Target, a bacterial glycosyl hydrolase family 32 N-terminal domain-containing protein: MISWARYEGNPVVKVRPGGYDAEFCSDGKVFRDGDHWVMIYFGVGQGGAHIMAAFSRDLLHWTSHPEPLYKAGGHPRGLDKTYAHKVSLVYDPARDTLFMYYCAVGDQGRGICLLTDKPVPALHGGP

Starting nanobody: QVQLQESGGGSVQAGGSLRLSCVASGSTSGILSLDWYRQAPGKQRELVAGILSNGLSLYGDFVKGRFTISRDNAKNTVYLQMDSLKPEDTAVYYCAAFVEISPSRGEMYWGHGTQVTVSS

A model of the two together, with the target as the first chain:
Amino acid sequence: MISWARYEGNPVVKVRPGGYDAEFCSDGKVFRDGDHWVMIYFGVGQGGAHIMAAFSRDLLHWTSHPEPLYKAGGHPRGLDKTYAHKVSLVYDPARDTLFMYYCAVGDQGRGICLLTDKPVPALHGGP
Amino acid sequence: QVQLQESGGGSVQAGGSLRLSCVASGSTSGILSLDWYRQAPGKQRELVAGILSNGLSLYGDFVKGRFTISRDNAKNTVYLQMDSLKPEDTAVYYCAAFVEISPSRGEMYWGHGTQVTVSS
């Protein structure tokens, strides 16, 4: 059985008026990056739901980057016109490439899209 | 405090390429990201690209696919490779560092900028 203690400094990532996470911040996923941690989360604000990043050295105090890691509406076919959120990251050491899967929401519904930090050849055609 | 020095700007014909460099010096241990912004006359400063401390890159809407950001950790240097340049890319390009100055607080520090001019 796990007994939980509530952290008194909640919420650890707060909305920022006028920005890309002005309405709410959600779905944080944390991983270590050298001497600090990175949280990937989504924010809702200016222009929809966007993939955001925040940093911490102690897992308690977080500093959010002012710009989105990826804005909704970036897909050329409109697949993420409304939302780009719910990220899953994996590093492929064979390609030395980060794969960022995300839930994309657009006019025709929702699906799972992929972004990578280096180009990966398509097997069945272009974008 | 961190200091940023840009180089590599200049004039080029449409369709050409330029490579901008930014060297970070001084107090660099708190840098969370190194970014490029640009400002054209009469417009607001806008994000071009950034590279986070974990190596992830971010790009502005208009430059995806044509520009690539990269870093050389040994030289504390970030690069912006700019290909297929268009006249609308004409602007002053600024290097920026997003630096953790205290827990939960970050600040942007700016270089002097370097002019990029693209002729049609």
């Amino acid at each position: 059985m796990i007994s939980w203690a509530r952290y008194e400094g909640n919420p650890v990532v707060k909305v920022r008026p006028g920005g890309y996470d002005a309405e709410f911040c959600s779905d944080g996923k944390v991983f270590r990056d050298g001497d600090h941690w990175v949280m990937i989360y989504f924010g809702v604000g200016q222009g929809g739901a966007h993939i955001m990043a925040a940093f911490s050295r102690d897992l308690l105090h977080w500093t959010s980057h002012p710009e989105p890691l990826y804005k909704a509406g970036g897909h050329p076919r409109g697949l993420d016109k409304t939302y780009a959120h719910k990220v899953s990251l994996v590093y492929d050491p064979a390609r030395d490439t980060l794969f960022m899967y995300y839930c994309a929401v657009g006019d025709q519904g929702r699906g799972i899209c992929l972004l990578t930090d280096k180009p990966v050849p398509a097997l069945h055609g272009g974008p | 405090q961190v200091q940023l020095q840009e180089s590599g700007g200049g004039s080029v014909q449409a369709g050409g390429s330029l490579r901008l460099s930014c060297v970070a010096s001084g107090s660099t241990s708190g840098i969370l990201s190194l970014d490029w912004y640009r400002q054209a006359p009469g417009k607001q400063r806008e994000l071009v690209a950034g590279i986070l401390s974990n190596g992830l890159s971010l790009y502005g809407d208009f430059v995806k696919g044509r520009f690539t950001i990269s870093r050389d950790n040994a030289k504390n240097t970030v690069y912006l490779q700019m290909d297929s340049l268009k006249p609308e890319d004409t602007a002053v390009y600024y290097c920026a560092a997003f630096v953790e100055i205290s827990p939960s607080r970050g600040e942007m520090y700016w270089g002097h900028g370097t002019q990029v001019t693209v002729s049609s």

The site combined strand residues, including Asp33, Phe55 and Leu98, with loop residues from Arg57 to Lys71. Numbering ran sequentially along each chain, without an antibody scheme. All structures and binding effects were model predictions, and experiments might show otherwise.

The first step, S29I in CDR1, was classified as affinity-neutral in the prediction. Ser29 had hydrogen-bonded through its backbone to target Arg57, while isoleucine made no lasting contact. That bond appeared dispensable, and the starting design remained the running best.

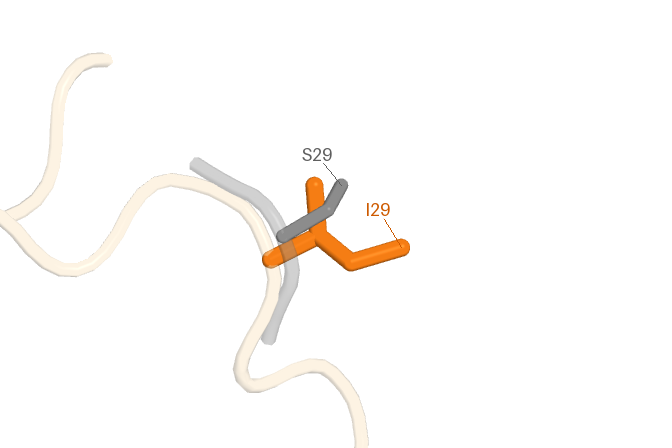
S29I, with no target residue near enough to draw; close-ups show the old side chain in gray, the new in orange and target residues in blue. Throughout, dashed lines are the polar contacts of just the one model drawn; only those that persist from model to model count as bonds in the text.

S104F in CDR3 weakened predicted binding and was dropped. Serine had hydrogen-bonded to target Thr63 and the backbone of Trp62. Phenylalanine lost those bonds and rested against His61, perhaps because its ring was too bulky to sit close to the target chain.

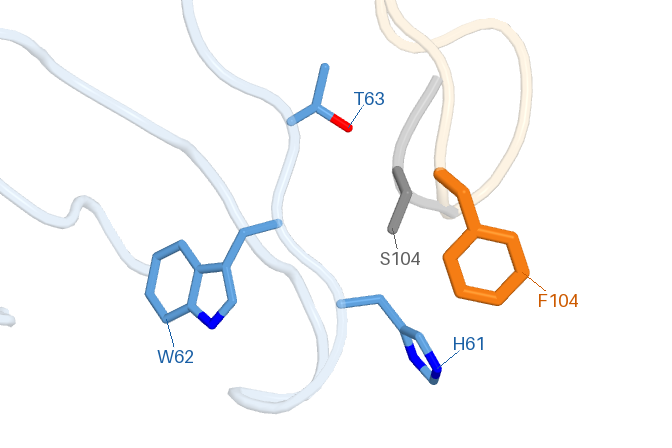
S104F with target His61, Trp62 and Thr63.

The predicted affinity of L56W with M108Y was an improvement over the running best, and both were kept. In CDR2, Trp56 extended leucine's contacts with target Leu69 and Leu98 to Phe31, Val38, Ile40 and Leu89. In CDR3, Tyr108 lay against target Pro66, which methionine had only grazed. Nearby, binder Asn54 replaced its backbone bond to target Asp33 with another hydrogen bond, and Ser53 lost its own. This step alone could not apportion the gain.

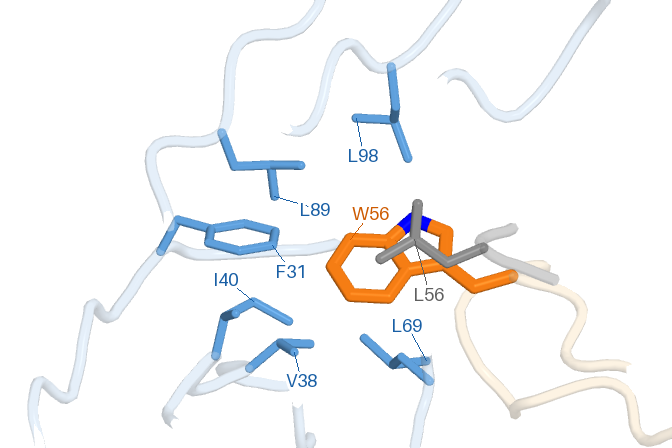
L56W with target Phe31, Val38, Ile40, Leu69, Leu89 and Leu98.

With the reversion W56L, the modelled complex held about as before. Leucine again reached only target Leu69 and Leu98, so tryptophan's wider hydrophobic coverage evidently added little, pointing to Tyr108 as the main source of the earlier gain. The running best retained Trp56.

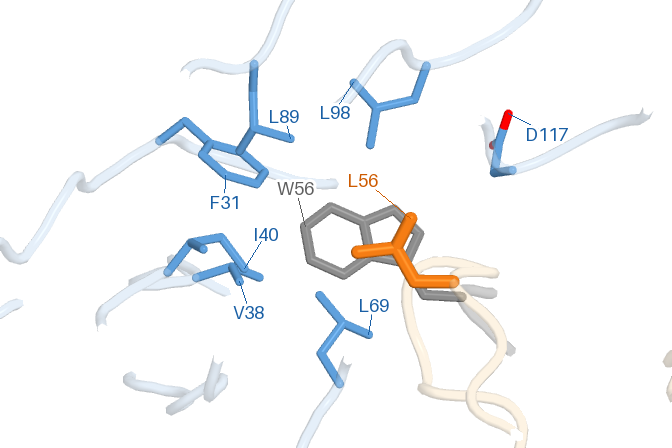
W56L with target residues including Phe31, Val38, Ile40, Leu69 and Leu98.

Y108P was classified as reducing predicted affinity and was discarded. The contact with target Pro66 disappeared, as did binder Asn54's bond to Asp33. Aromatic rings stack well on proline, and a short replacement probably could not reach that surface.

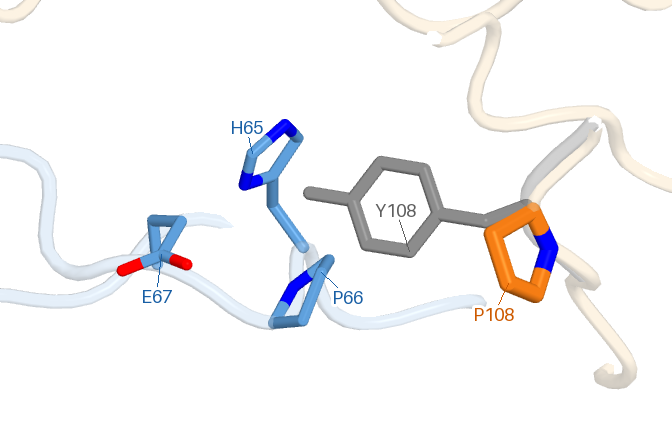
Y108P with target His65, Pro66 and Glu67.

F98W in CDR3 improved predicted binding and was carried forward. Like phenylalanine, tryptophan lay across target Thr63, His65 and Pro66, but it also hydrogen-bonded to the backbone of Ser64. The indole NH, a donor that phenylalanine lacks, plausibly explained the advantage. Binder Asn54 also gained contact with target Phe55.

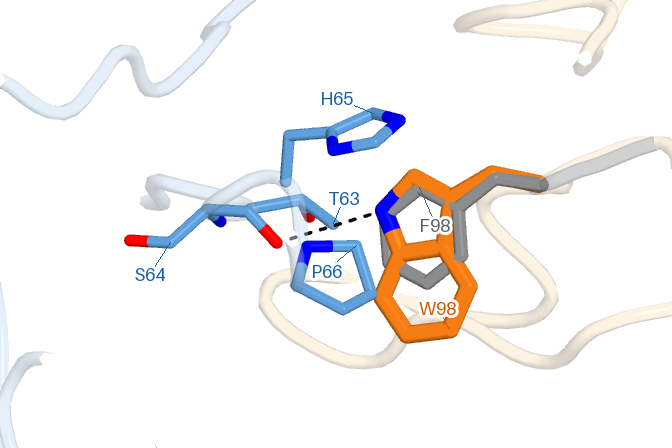
F98W with target Thr63, Ser64, His65 and Pro66.

For P103M in CDR3, computed affinity declined from the running best, so proline stayed. Either residue touched target His61, leaving no local explanation, although binder Asn54 lost its hold on Asp33 and Phe55. Proline's rigidity may have helped shape the loop.

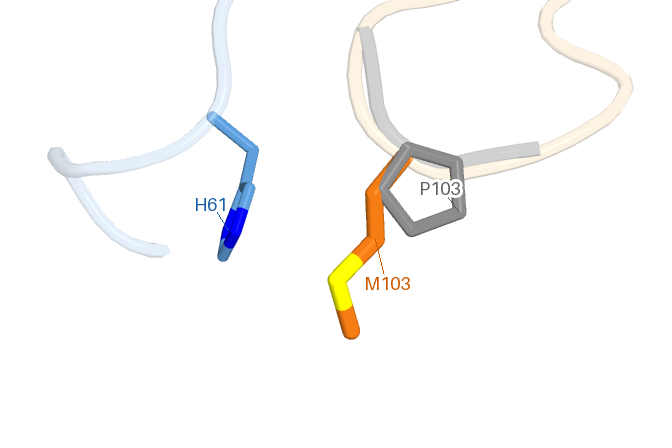
P103M with target His61.

Owing to L58Q with Y108E, the modelled complex weakened sharply, and the pair was rejected. Binder Leu58 in CDR2 had covered target Leu69, and Tyr108 had covered Pro66. No reliable pose emerged, so the new contacts were unknown. Both edits put polar groups where nonpolar packing had been, and either could have been responsible.

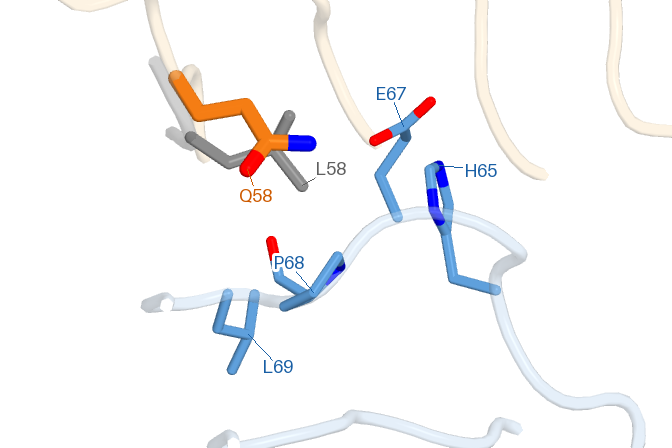
L58Q with target His65, Glu67, Pro68 and Leu69.

S33A in CDR1 was classified as enhancing predicted affinity and joined the running best. Serine's hydrogen bond to target His65 gave way to a methyl contact with the same residue. Burying a hydroxyl costs hydration, and its bond may not have repaid that cost, especially with binder Asp35 already partnering His65.

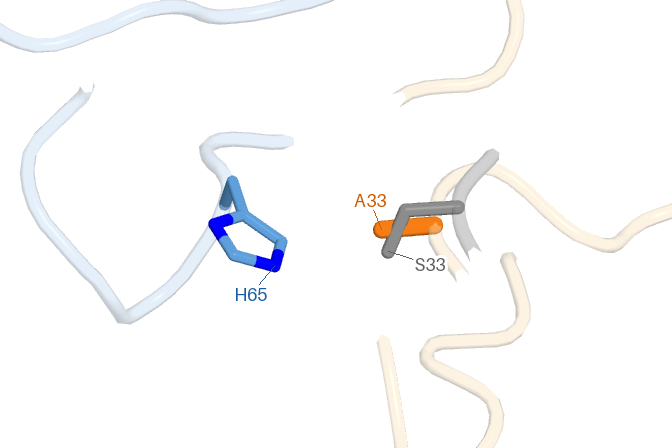
S33A with target His65.

L52F with Y108D greatly weakened predicted binding, and neither was kept. In CDR2, Phe52 added target Ala53 and Leu69 to leucine's contacts with Phe55 and His65, while Asp108 lost Pro66. Binder Ala33 left His65, and Ser104 lost its bonds to Trp62 and Thr63. Crowding at 52, the missing ring at 108, or both could have been the cause.

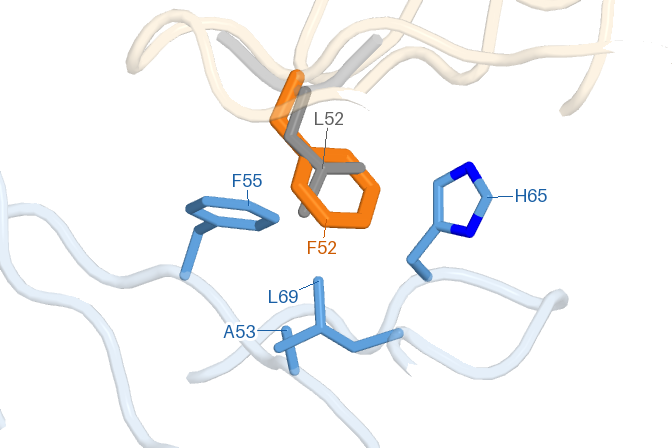
L52F with target Ala53, Phe55, His65 and Leu69.

Computed affinity for W98I fell far below the running best, which stood unchanged. The model found no trustworthy pose. Isoleucine offered neither a donor for the target's Ser64 backbone nor the flat face that both phenylalanine and tryptophan had laid over Thr63, His65 and Pro66, suggesting that this position needed an aromatic ring.

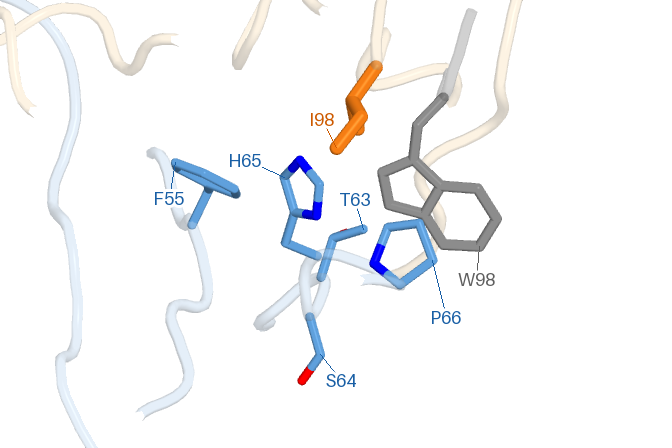
W98I with target Phe55 and Thr63 through Pro66.

Owing to L52W with S102L, the predicted complex weakened, and both were dropped. Trp52 reached target Ala53 and Ala54 as well as Phe55 and His65, while CDR3 position 102 merely brushed Thr63 before and after. Binder Ser29 lost Arg57, and Ala33 again lost His65. That repetition suggested crowding by a large residue at 52, though the paired edit left this uncertain.

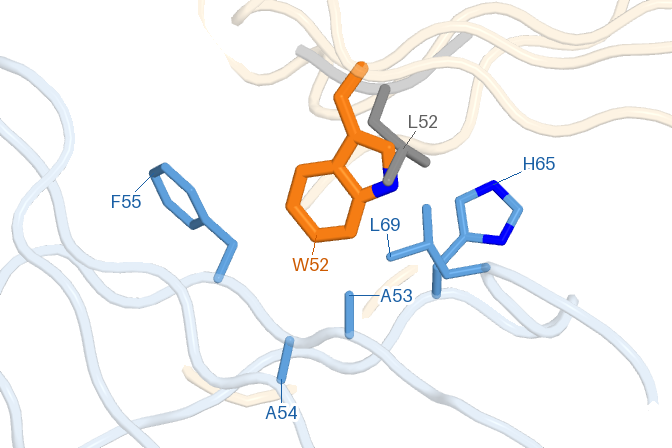
L52W with target Ala53, Ala54, Phe55, His65 and Leu69.

L52P was classified as strongly reducing predicted affinity and was set aside. Proline retained target Phe55 but lost His65, and the pose shifted, separating binder Ala33 from His65 and framework Tyr37 from Glu67. Proline may have underfilled the space or distorted the backbone; leucine seemed to fit better than either smaller or larger residues.

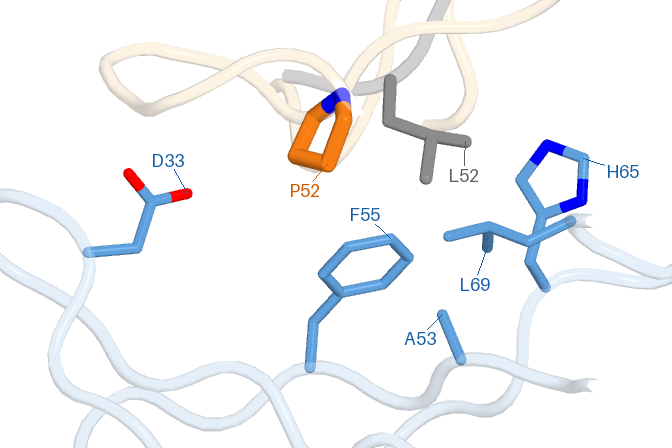
L52P with target Asp33, Ala53, Phe55, His65 and Leu69.

N54T with S104G improved predicted binding, and both were adopted. In CDR2, Thr54 exchanged asparagine's hydrogen bond to target Asp33 and contact with Phe55 for packing against Asp33 and Val38. Gly104 gave up the Trp62 bond but kept the backbone bond to Thr63. Binder Leu32 also reached His36, Trp98 packed against Ser64, and Arg105 regained a backbone bond to Thr63. Threonine's methyl and glycine's small size may each have allowed closer seating, but their effects were not separated.

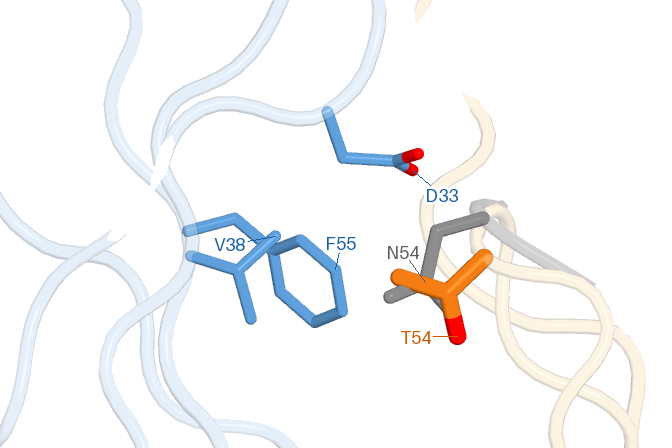
N54T with target Asp33, Val38 and Phe55.

Predicted affinity for R105T in CDR3 showed no real departure from the running best, so arginine remained. Both residues bonded to target Thr63 through their backbone, which probably made the side chain secondary.

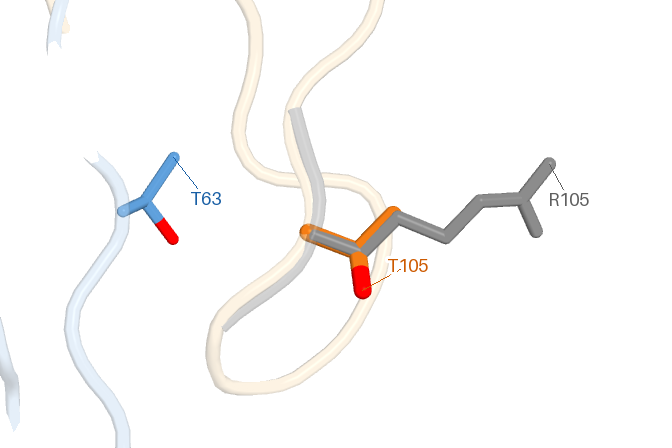
R105T with target Thr63.

Owing to R105H with Y108I, the modelled complex weakened greatly, and the pair was discarded. His105 preserved the backbone bond to target Thr63, but Ile108 lost Pro66. Binder Thr54 and Trp98 gained Phe55, while Leu32 left Thr63, Ala33 left His65 and Thr54 left Val38. The earlier steps made the loss of tyrosine the likelier cause, although histidine was never tested alone.

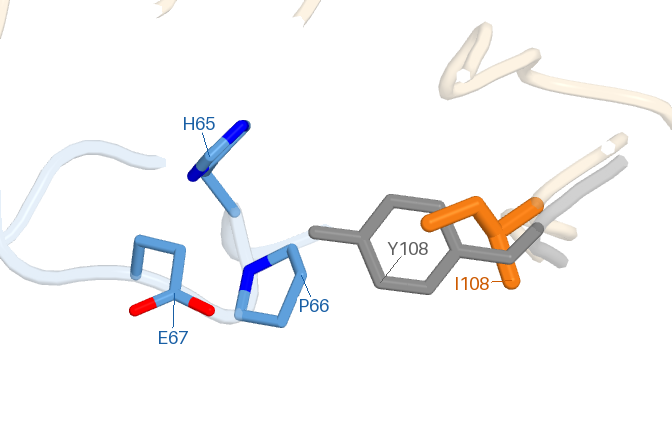
Y108I with target His65, Pro66 and Glu67.

The overall best design carried S33A, N54T, L56W, F98W, S104G and M108Y. It had a confidently modelled interface and was predicted to bind far better than the start.

Final nanobody: QVQLQESGGGSVQAGGSLRLSCVASGSTSGILALDWYRQAPGKQRELVAGILSTGWSLYGDFVKGRFTISRDNAKNTVYLQMDSLKPEDTAVYYCAAWVEISPGRGEYYWGHGTQVTVSS

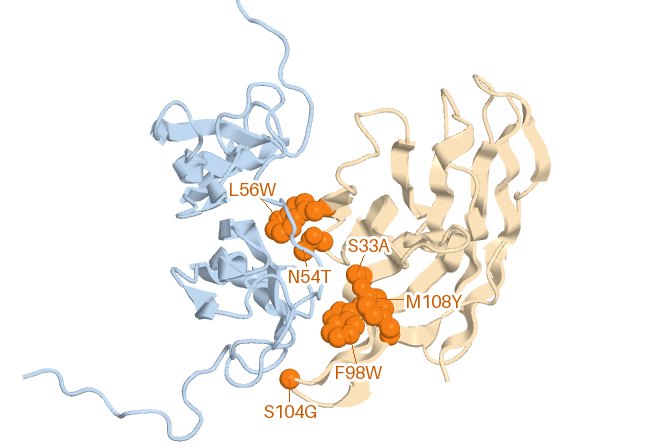
The final complex, with the target in pale blue, the binder in pale orange and side chains that differed from the start as orange spheres.

Overall, the predictions favored aromatic coverage of the target loop from Thr63 to Pro66: tryptophan at binder position 98, bonded to the Ser64 backbone, and tyrosine at 108 against Pro66. Around target His65 and Phe55, they favored alanine at 33 and a medium-sized leucine at 52. Proline suited 103, and glycine at 104 was favored together with threonine at 54. Leucine and tryptophan served similarly at 56, and positions 29 and 105 each tolerated a substitution. Binder Asp35, Tyr37, Asp61 and Glu100 supplied polar links to target His65, Glu67, Lys71 and Arg57 respectively, but were never varied.

The predictions argued against isoleucine at 98, proline at 52 or 108, methionine at 103 and phenylalanine at 104. With less certainty, since these edits came in pairs, they also disfavored aromatics at 52, glutamine at 58, and acidic residues or isoleucine at 108.